A tryptophan on a strand of the target, a GBS Bsp-like repeat-containing protein from Streptococcus suis, lay beneath both helices of a 78-residue minibinder. All structures and changes in binding described here were predicted, not measured.

Target: MLEQDGSLSGIGATSAVLPELKASGKVSAVNVNQGAGSFEVKISDIVAPKGIAKVLVPTWTESGGQDDIVWHEASRQSDGSYLARISKNQHKNELGKYISHVYLLEQDGSLSGIGATSAVLPELKASGKVS

Starting binder: SSAAERIAANRRNLAELRQIRAALQRRYEEVRRRRREARRAGSPEERALEREVREVERNLRMSDEYIRIQERQLARAA

Predicted complex (target, then binder):
Amino acid sequence: MLEQDGSLSGIGATSAVLPELKASGKVSAVNVNQGAGSFEVKISDIVAPKGIAKVLVPTWTESGGQDDIVWHEASRQSDGSYLARISKNQHKNELGKYISHVYLLEQDGSLSGIGATSAVLPELKASGKVS
Amino acid sequence: SSAAERIAANRRNLAELRQIRAALQRRYEEVRRRRREARRAGSPEERALEREVREVERNLRMSDEYIRIQERQLARAA
């Protein structure tokens, strides 16, 4: 019942099954800047067993039925996190709730959805505050 | 199982990617219609609409690329 080969596998044996790491990360909206009309999507604690190729952040406003979808690409930071800057001028200058989903493209061509976040770019009033 | 969970997640991702693509397609058709109307009317709006058409085309190409990738992943899991 045995096979011979150059394999490291055991005989009639089971191969050890290690837990499969899956692509993941923590997704959050940070640095809301009301004056600039922008925020950032941060992706941190990334697990990418096959290596990171791209971090993609399709984003739209809640109003208008996704009529302003834009695919943003996040940029790697020195600490290994990724940031995508989302500005209202990329989204028809809409105010209100922005919804971002995050996809991780790995080096082997694998694409995984790893999370979602949202932020509000509020209407400014006479006394509005900005970060 | 873990494999079944990954397949289900990939199917949900594909459904979302297709929804995004469909929304972009509707926007594309609308912006192109508005550009034709602006051109017929000699409206200065035509230049802004031309830029918007190019932007939507770029986003459609990106959506199509990621849909194909996800479809390939699901086919490999089958």
């Amino acid at each position: 019942m045995l096979e011979q080969d150059g394999s490291l596998s055991g005989i009639g044996a089971t191969s050890a099954v290690l837990p499969e790491l899956k692509a993941s990360g923590k997704v959050s909206a940070v640095n809301v800047n009301q004056g600039a009309g922008s925020f950032e999507v941060k992706i941190s604690d990334i697990v990418a067993p096959k290596g990171i190729a791209k971090v993609l952040v399709p984003t739209w406003t809640e109003s208008g039925g996704q009529d302003d979808i834009v695919w943003h690409e996040a940029s790697r930071q020195s600490d290994g996190s990724y940031l995508a800057r989302i500005s209202k001028n990329q989204h028809k200058n809409e105010l209100g709730k922005y919804i971002s989903h995050v996809y991780l493209l790995e080096q082997d061509g694998s694409l995984s959805g790893i999370g979602a976040t949202s932020a509000v770019l509020p209407e400014l009033k006479a006394s509005g505050k900005v970060s | 199982s873990s494999a079944a969970e990954r397949i289900a997640a990939n199917r949900r991702n594909l459904a979302e990617l297709r929804q995004i693509r469909a929304a972009l397609q509707r926007r594309y058709e609308e912006v192109r219609r508005r550009r034709r109307e602006a051109r017929r009317a000699g409206s200065p709006e035509e230049r802004a609409l031309e830029r918007e058409v190019r932007e939507v085309e770029r986003n459609l190409r990106m959506s199509d690329e990621y849909i194909r990738i996800q479809e390939r992943q699901l086919a490999r899991a089958a």

In this first reference, binder Leu17, Asn59, Met62, Ser63 and Tyr66 surrounded that tryptophan, target Trp71. Helix 1 also reached the target's loop at Asp67 and Ile69, while helix 2 extended to target Leu111.

Relative to the reference, p.Asn59Trp was predicted to disfavor complex formation. Asn59, on helix 2, had hydrogen-bonded to the backbone of target Trp71. The indole packed on target Val70 and Trp71 but lost that bond, and helix 1 lost contacts with the loop. Extra bulk was apparently a poor substitute for a small polar amide.

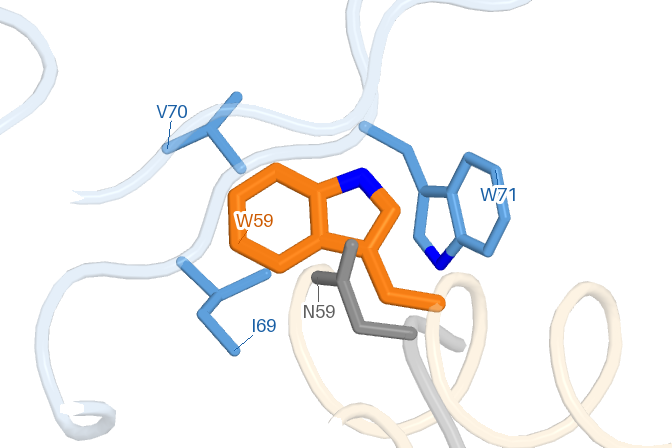
Mutation p.Asn59Trp near target Ile69, Val70 and Trp71, with the old side chain gray, the new one orange and target residues blue. Each close-up shows one of several predicted models, with close polar atoms joined by dashes; the text follows the consensus of the predictions, so the two can differ.

In the p.Ala23Ser + p.Tyr66Phe variant, the modelled interaction was weakened. Ser23, on helix 1, gained a hydrogen bond to target Gln66. Binder Phe66, on helix 2, kept the tyrosine's packing on target Leu56, Trp71 and Leu111. A salt bridge from binder Arg6 to target Glu20 disappeared, but neither mutation could be blamed individually.

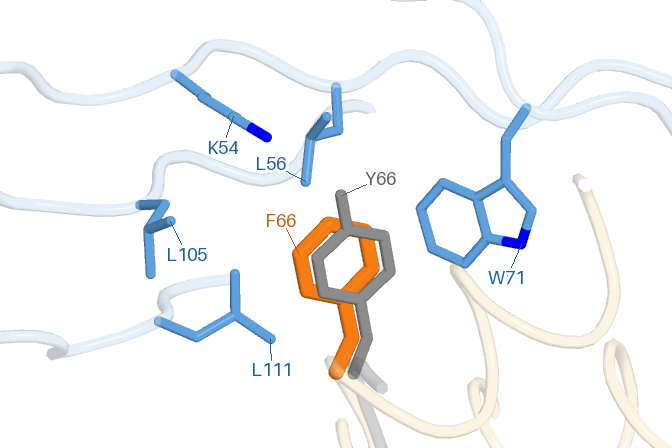
Mutation p.Tyr66Phe with target Leu56, Trp71 and Leu111.

The p.Tyr66Arg variant was dropped, being predicted to bind worse. Arginine reached the same hydrophobic partners but brought a positive charge close to target Lys54. Repulsion and the missing ring were both plausible costs.

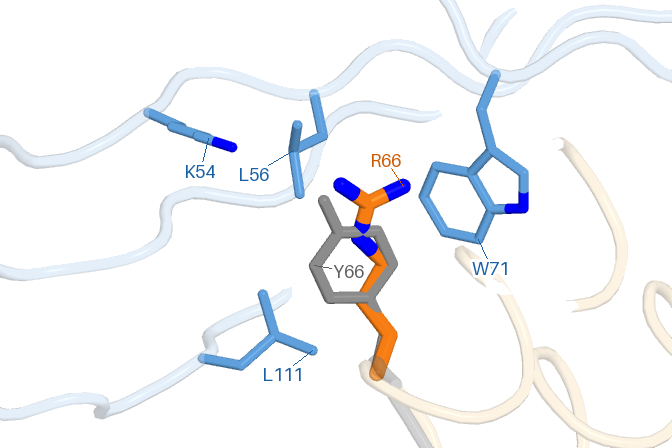
Mutation p.Tyr66Arg with target Lys54, Leu56, Trp71 and Leu111.

The prediction for p.Met62Tyr was affinity-enhancing, and it became the reference. Both side chains packed from helix 2 onto target Trp71. An aromatic face may have suited the indole, although no new partner explained the gain.

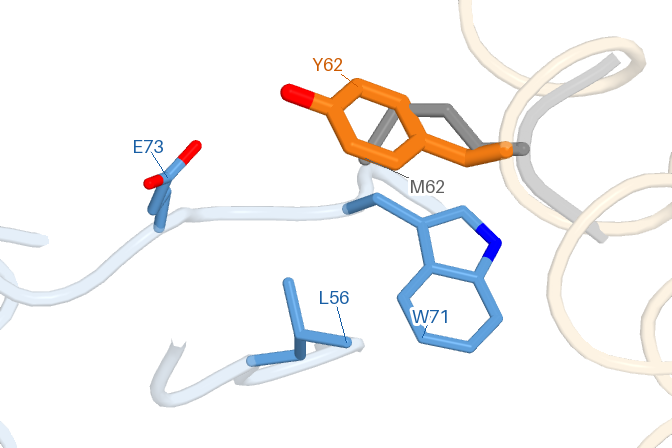
Mutation p.Met62Tyr near target Leu56, Trp71 and Glu73.

Added to that reference, p.Gln70Met was predicted to favor complex formation and was carried forward. Gln70, on helix 2, had only grazed target Leu111, whereas methionine packed on both Tyr103 and Leu111. A flexible nonpolar chain probably suited this hydrophobic surface better than an amide, despite some contacts lost elsewhere.

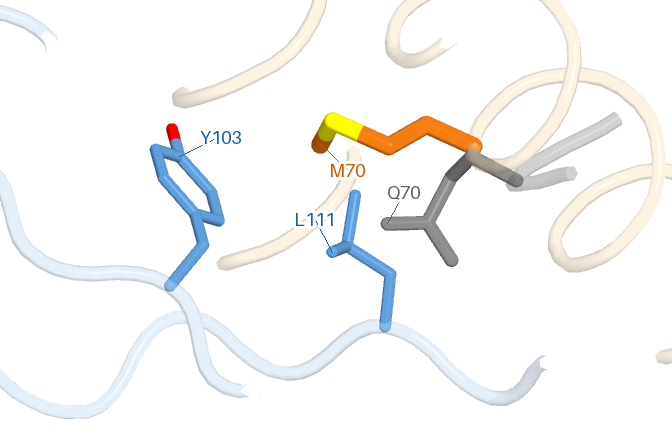
Mutation p.Gln70Met with target Tyr103 and Leu111.

With p.Glu16Lys + p.Tyr62Met, the computed interaction was strengthened, making this the reference. On helix 1, Lys16 kept the glutamate's packing on target Trp60 and added a hydrogen bond to target Gln66, which binder Ile20 now also touched. Restored Met62 still rested on Trp71. The new bond offered a plausible explanation, but the mutations were not separated in this background.

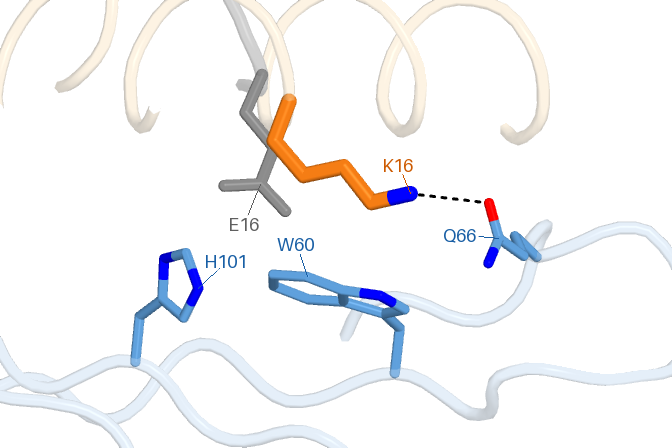
Mutation p.Glu16Lys near target Trp60, Gln66 and His101.

The p.Ala23Leu + p.Gln73Arg variant was predicted to bind far worse and was discarded. Previously, Ala23 had sat against target Asp67, and Gln73, on helix 2, had hydrogen-bonded to the backbone of Leu111. Either larger replacement might have caused crowding, but the variant could not be placed reliably on the target.

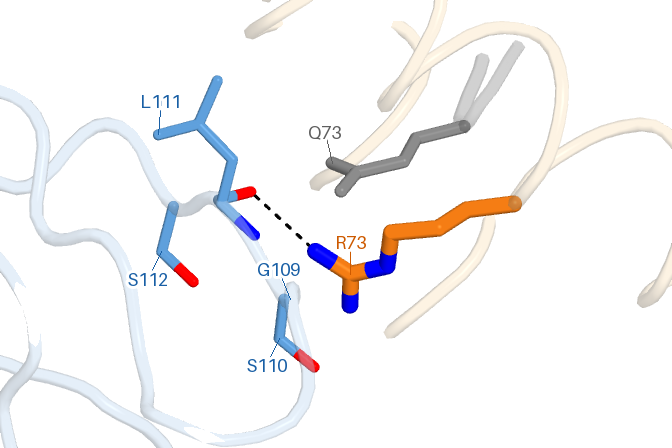
Mutation p.Gln73Arg near target Gly109, Ser110, Leu111 and Ser112.

Together, p.Lys16Ala + p.Met70Phe were affinity-reducing in the prediction. Alanine gave up the contacts with target Trp60 and Gln66 and merely brushed His101, while Phe70 retained methionine's partners. The visible loss lay at position 16, though a poorer fit of the rigid ring could also have contributed.

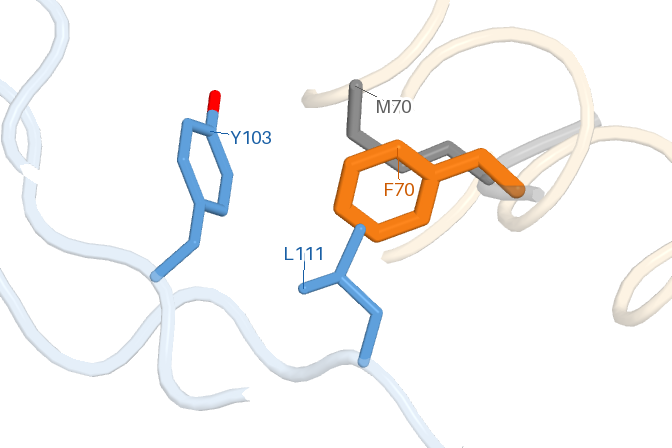
Mutation p.Met70Phe with target Tyr103 and Leu111.

Compared with the reference, p.Arg27Lys was predicted to disfavor complex formation strongly. Arg27, on helix 1, had hydrogen-bonded to the backbone of target Asp67 and packed on Asp67 and Lys92. Lysine lost these contacts yet remained near the like charge of Lys92. Arginine's reach and broad guanidinium group evidently offered something that charge alone did not.

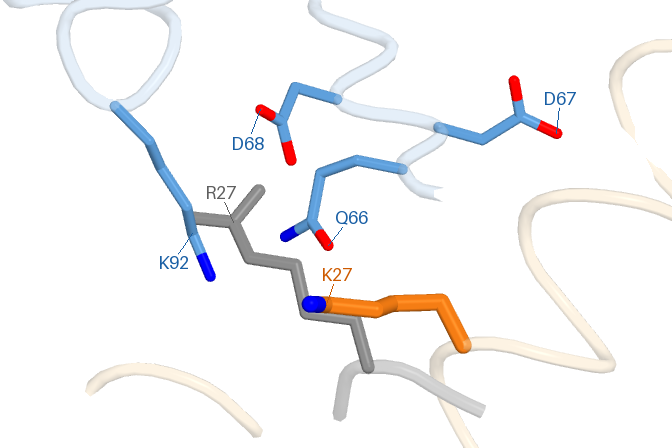
Mutation p.Arg27Lys near target Gln66, Asp67, Asp68 and Lys92.

In the p.Leu24His variant, the modelled interaction was greatly weakened. Like leucine, histidine packed from helix 1 onto target Ile69, and it even added a hydrogen bond to that residue's backbone. However, binder Ile20 lost touch with target Gln66. Burying a polar ring may have cost more than the new bond returned.

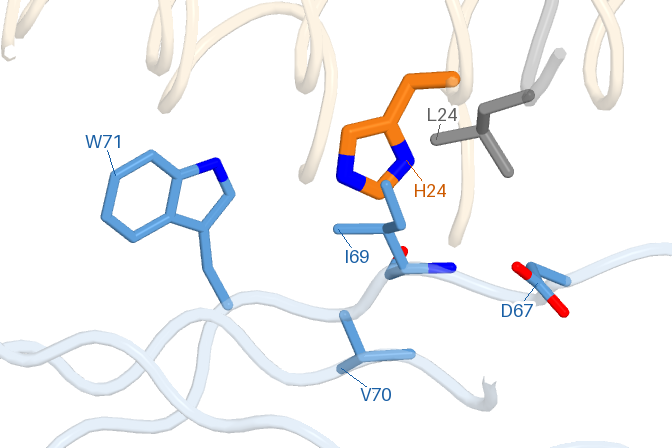
Mutation p.Leu24His near target Asp67, Ile69, Val70 and Trp71.

The binder's p.Ile69Val variant brought no clear gain or loss in predicted binding, so the reference stood. Both residues packed from helix 2 onto target Leu111, suggesting that isoleucine's extra carbon contributed little.

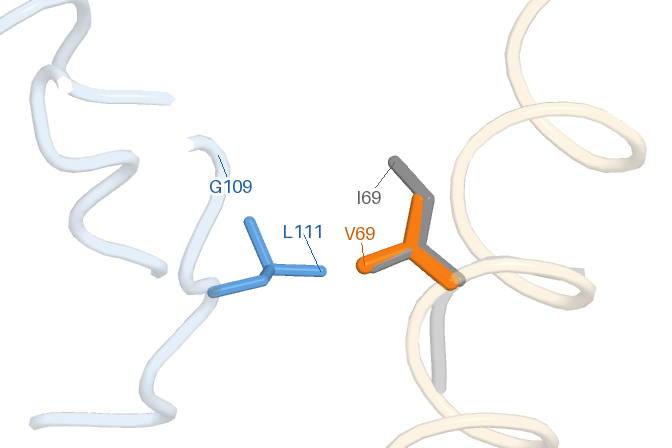
Binder mutation p.Ile69Val with target Gly109 and Leu111.

The prediction for p.Gln73Trp was strongly affinity-reducing. Tryptophan packed on target Ser110, giving up glutamine's packing and backbone hydrogen bond at Leu111. The binder shifted, and Lys16 left target Trp60. As the earlier arginine had hinted, this position seemed to suit a modest amide better than a large side chain.

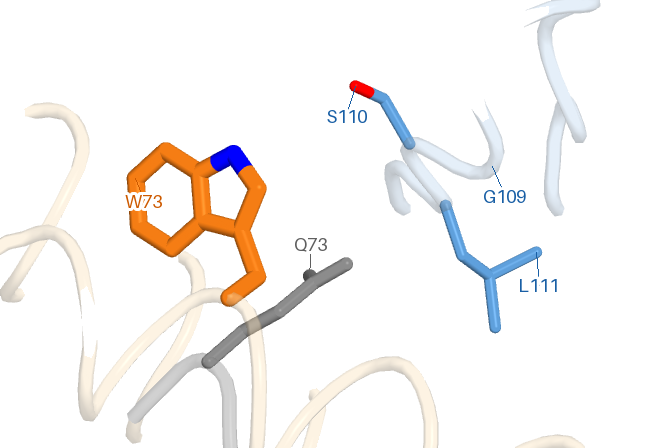
Mutation p.Gln73Trp near target Gly109, Ser110 and Leu111.

Against the same reference, p.Lys16Met was predicted to disfavor complex formation strongly. Methionine packed on target His101 instead of Trp60 and could not replace the hydrogen bond to Gln66. This single mutation supported a role for lysine's amino group, since a similarly long nonpolar chain did not suffice.

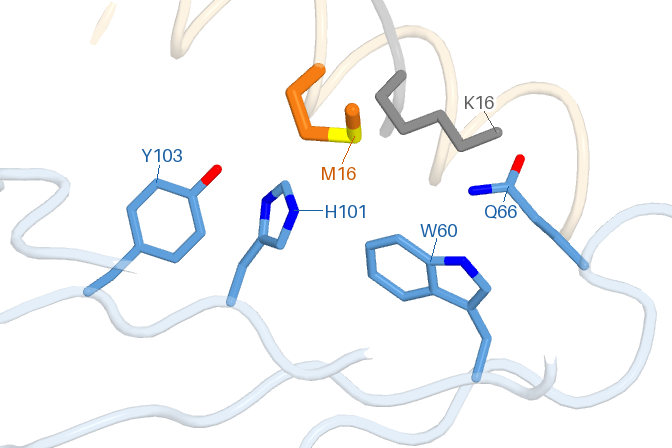
Mutation p.Lys16Met near target Trp60, Gln66, His101 and Tyr103.

With p.Met62Ile + p.Ser63Leu, the computed interaction was greatly weakened. Met62 had packed on target Trp71 while its neighbor Ser63 hydrogen-bonded to it. Leucine could not supply that bond, and branched side chains may have crowded the indole, but no trustworthy complex emerged to distinguish these explanations.

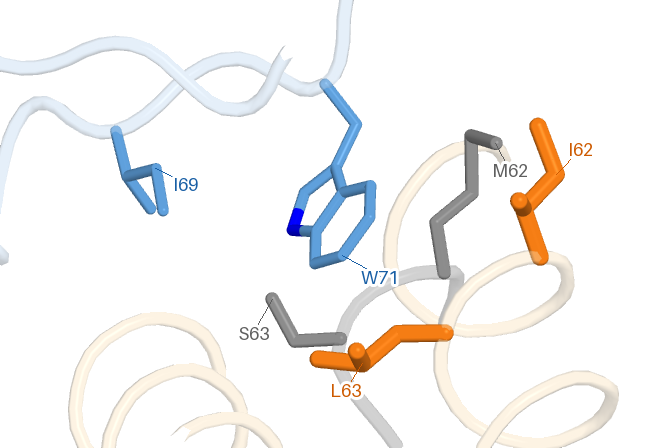
Mutations p.Met62Ile + p.Ser63Leu near target Ile69 and Trp71.

The p.Ser1Gln + p.Asn59Val variant was set aside, with far worse predicted binding and an uncertain placement. Ser1, at the binder's N terminus, had scarcely reached target Lys22. Valine lacked the amide with which Asn59 bonded to the Trp71 backbone. That echoed the tryptophan result at position 59, although it did not rule out an effect of Gln1.

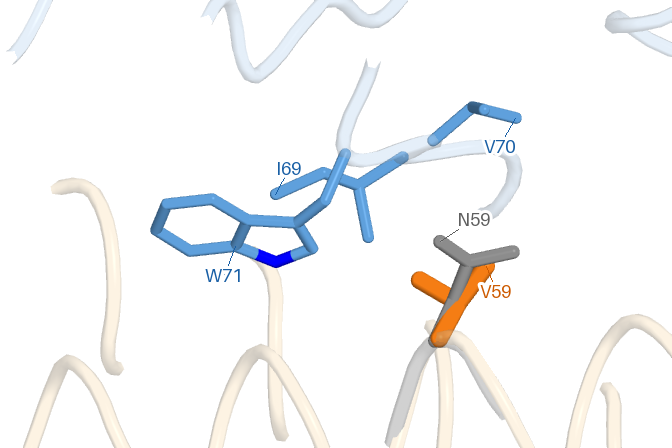
Mutation p.Asn59Val, with the variant laid onto the reference's pose, near target Ile69, Val70 and Trp71.

For p.Tyr66Leu, the prediction was affinity-reducing. Leucine still touched target Leu56, Trp71 and Leu111, but the binder shifted and Lys16 lost Trp60. Every variant replacing Tyr66 had kept these partners yet fared worse, suggesting that tyrosine's full size and shape mattered.

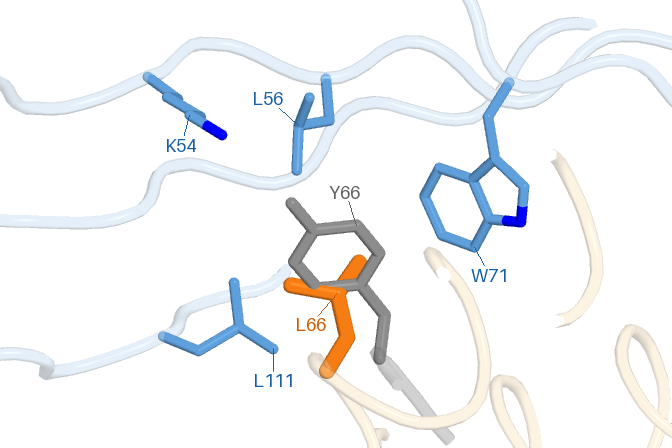
Mutation p.Tyr66Leu near target Lys54, Leu56, Trp71 and Leu111.

The best design overall therefore carried p.Glu16Lys + p.Gln70Met, with position 62 back at methionine. It was predicted to bind far better than the start, through a confidently modelled interface.

Final binder: SSAAERIAANRRNLAKLRQIRAALQRRYEEVRRRRREARRAGSPEERALEREVREVERNLRMSDEYIRIMERQLARAA

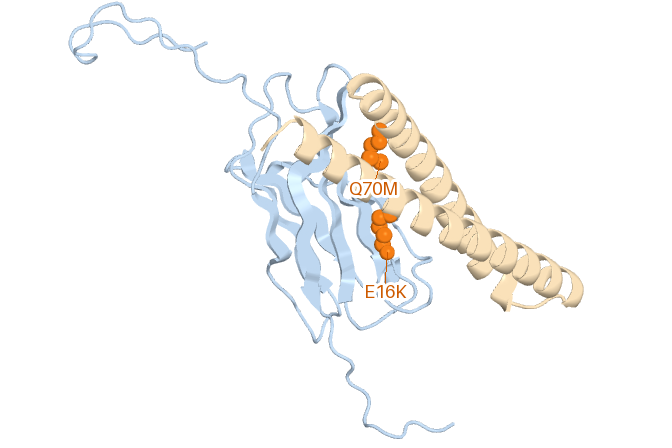
The final complex, with the target pale blue, the binder pale orange and side chains differing from the start as orange spheres.

The predictions favored a hydrophobic core framed by well-placed hydrogen bonds. Around target Trp71, that meant binder Leu17, Tyr66 and methionine or tyrosine at 62, alongside the small polar Asn59 and Ser63. At target Tyr103 and Leu111, they favored Met70, supported at Leu111 by isoleucine or valine at binder position 69 and the backbone bond from Gln73. Along the target's loop, they favored Lys16 reaching Gln66, Arg27 holding the Asp67 backbone, and nonpolar Ile20 and Leu24 against target Ile69. They argued against bulky replacements for the amides at 59 and 73, nonpolar residues at 16, lysine at 27, a polar ring at 24 and positive charge near target Lys54.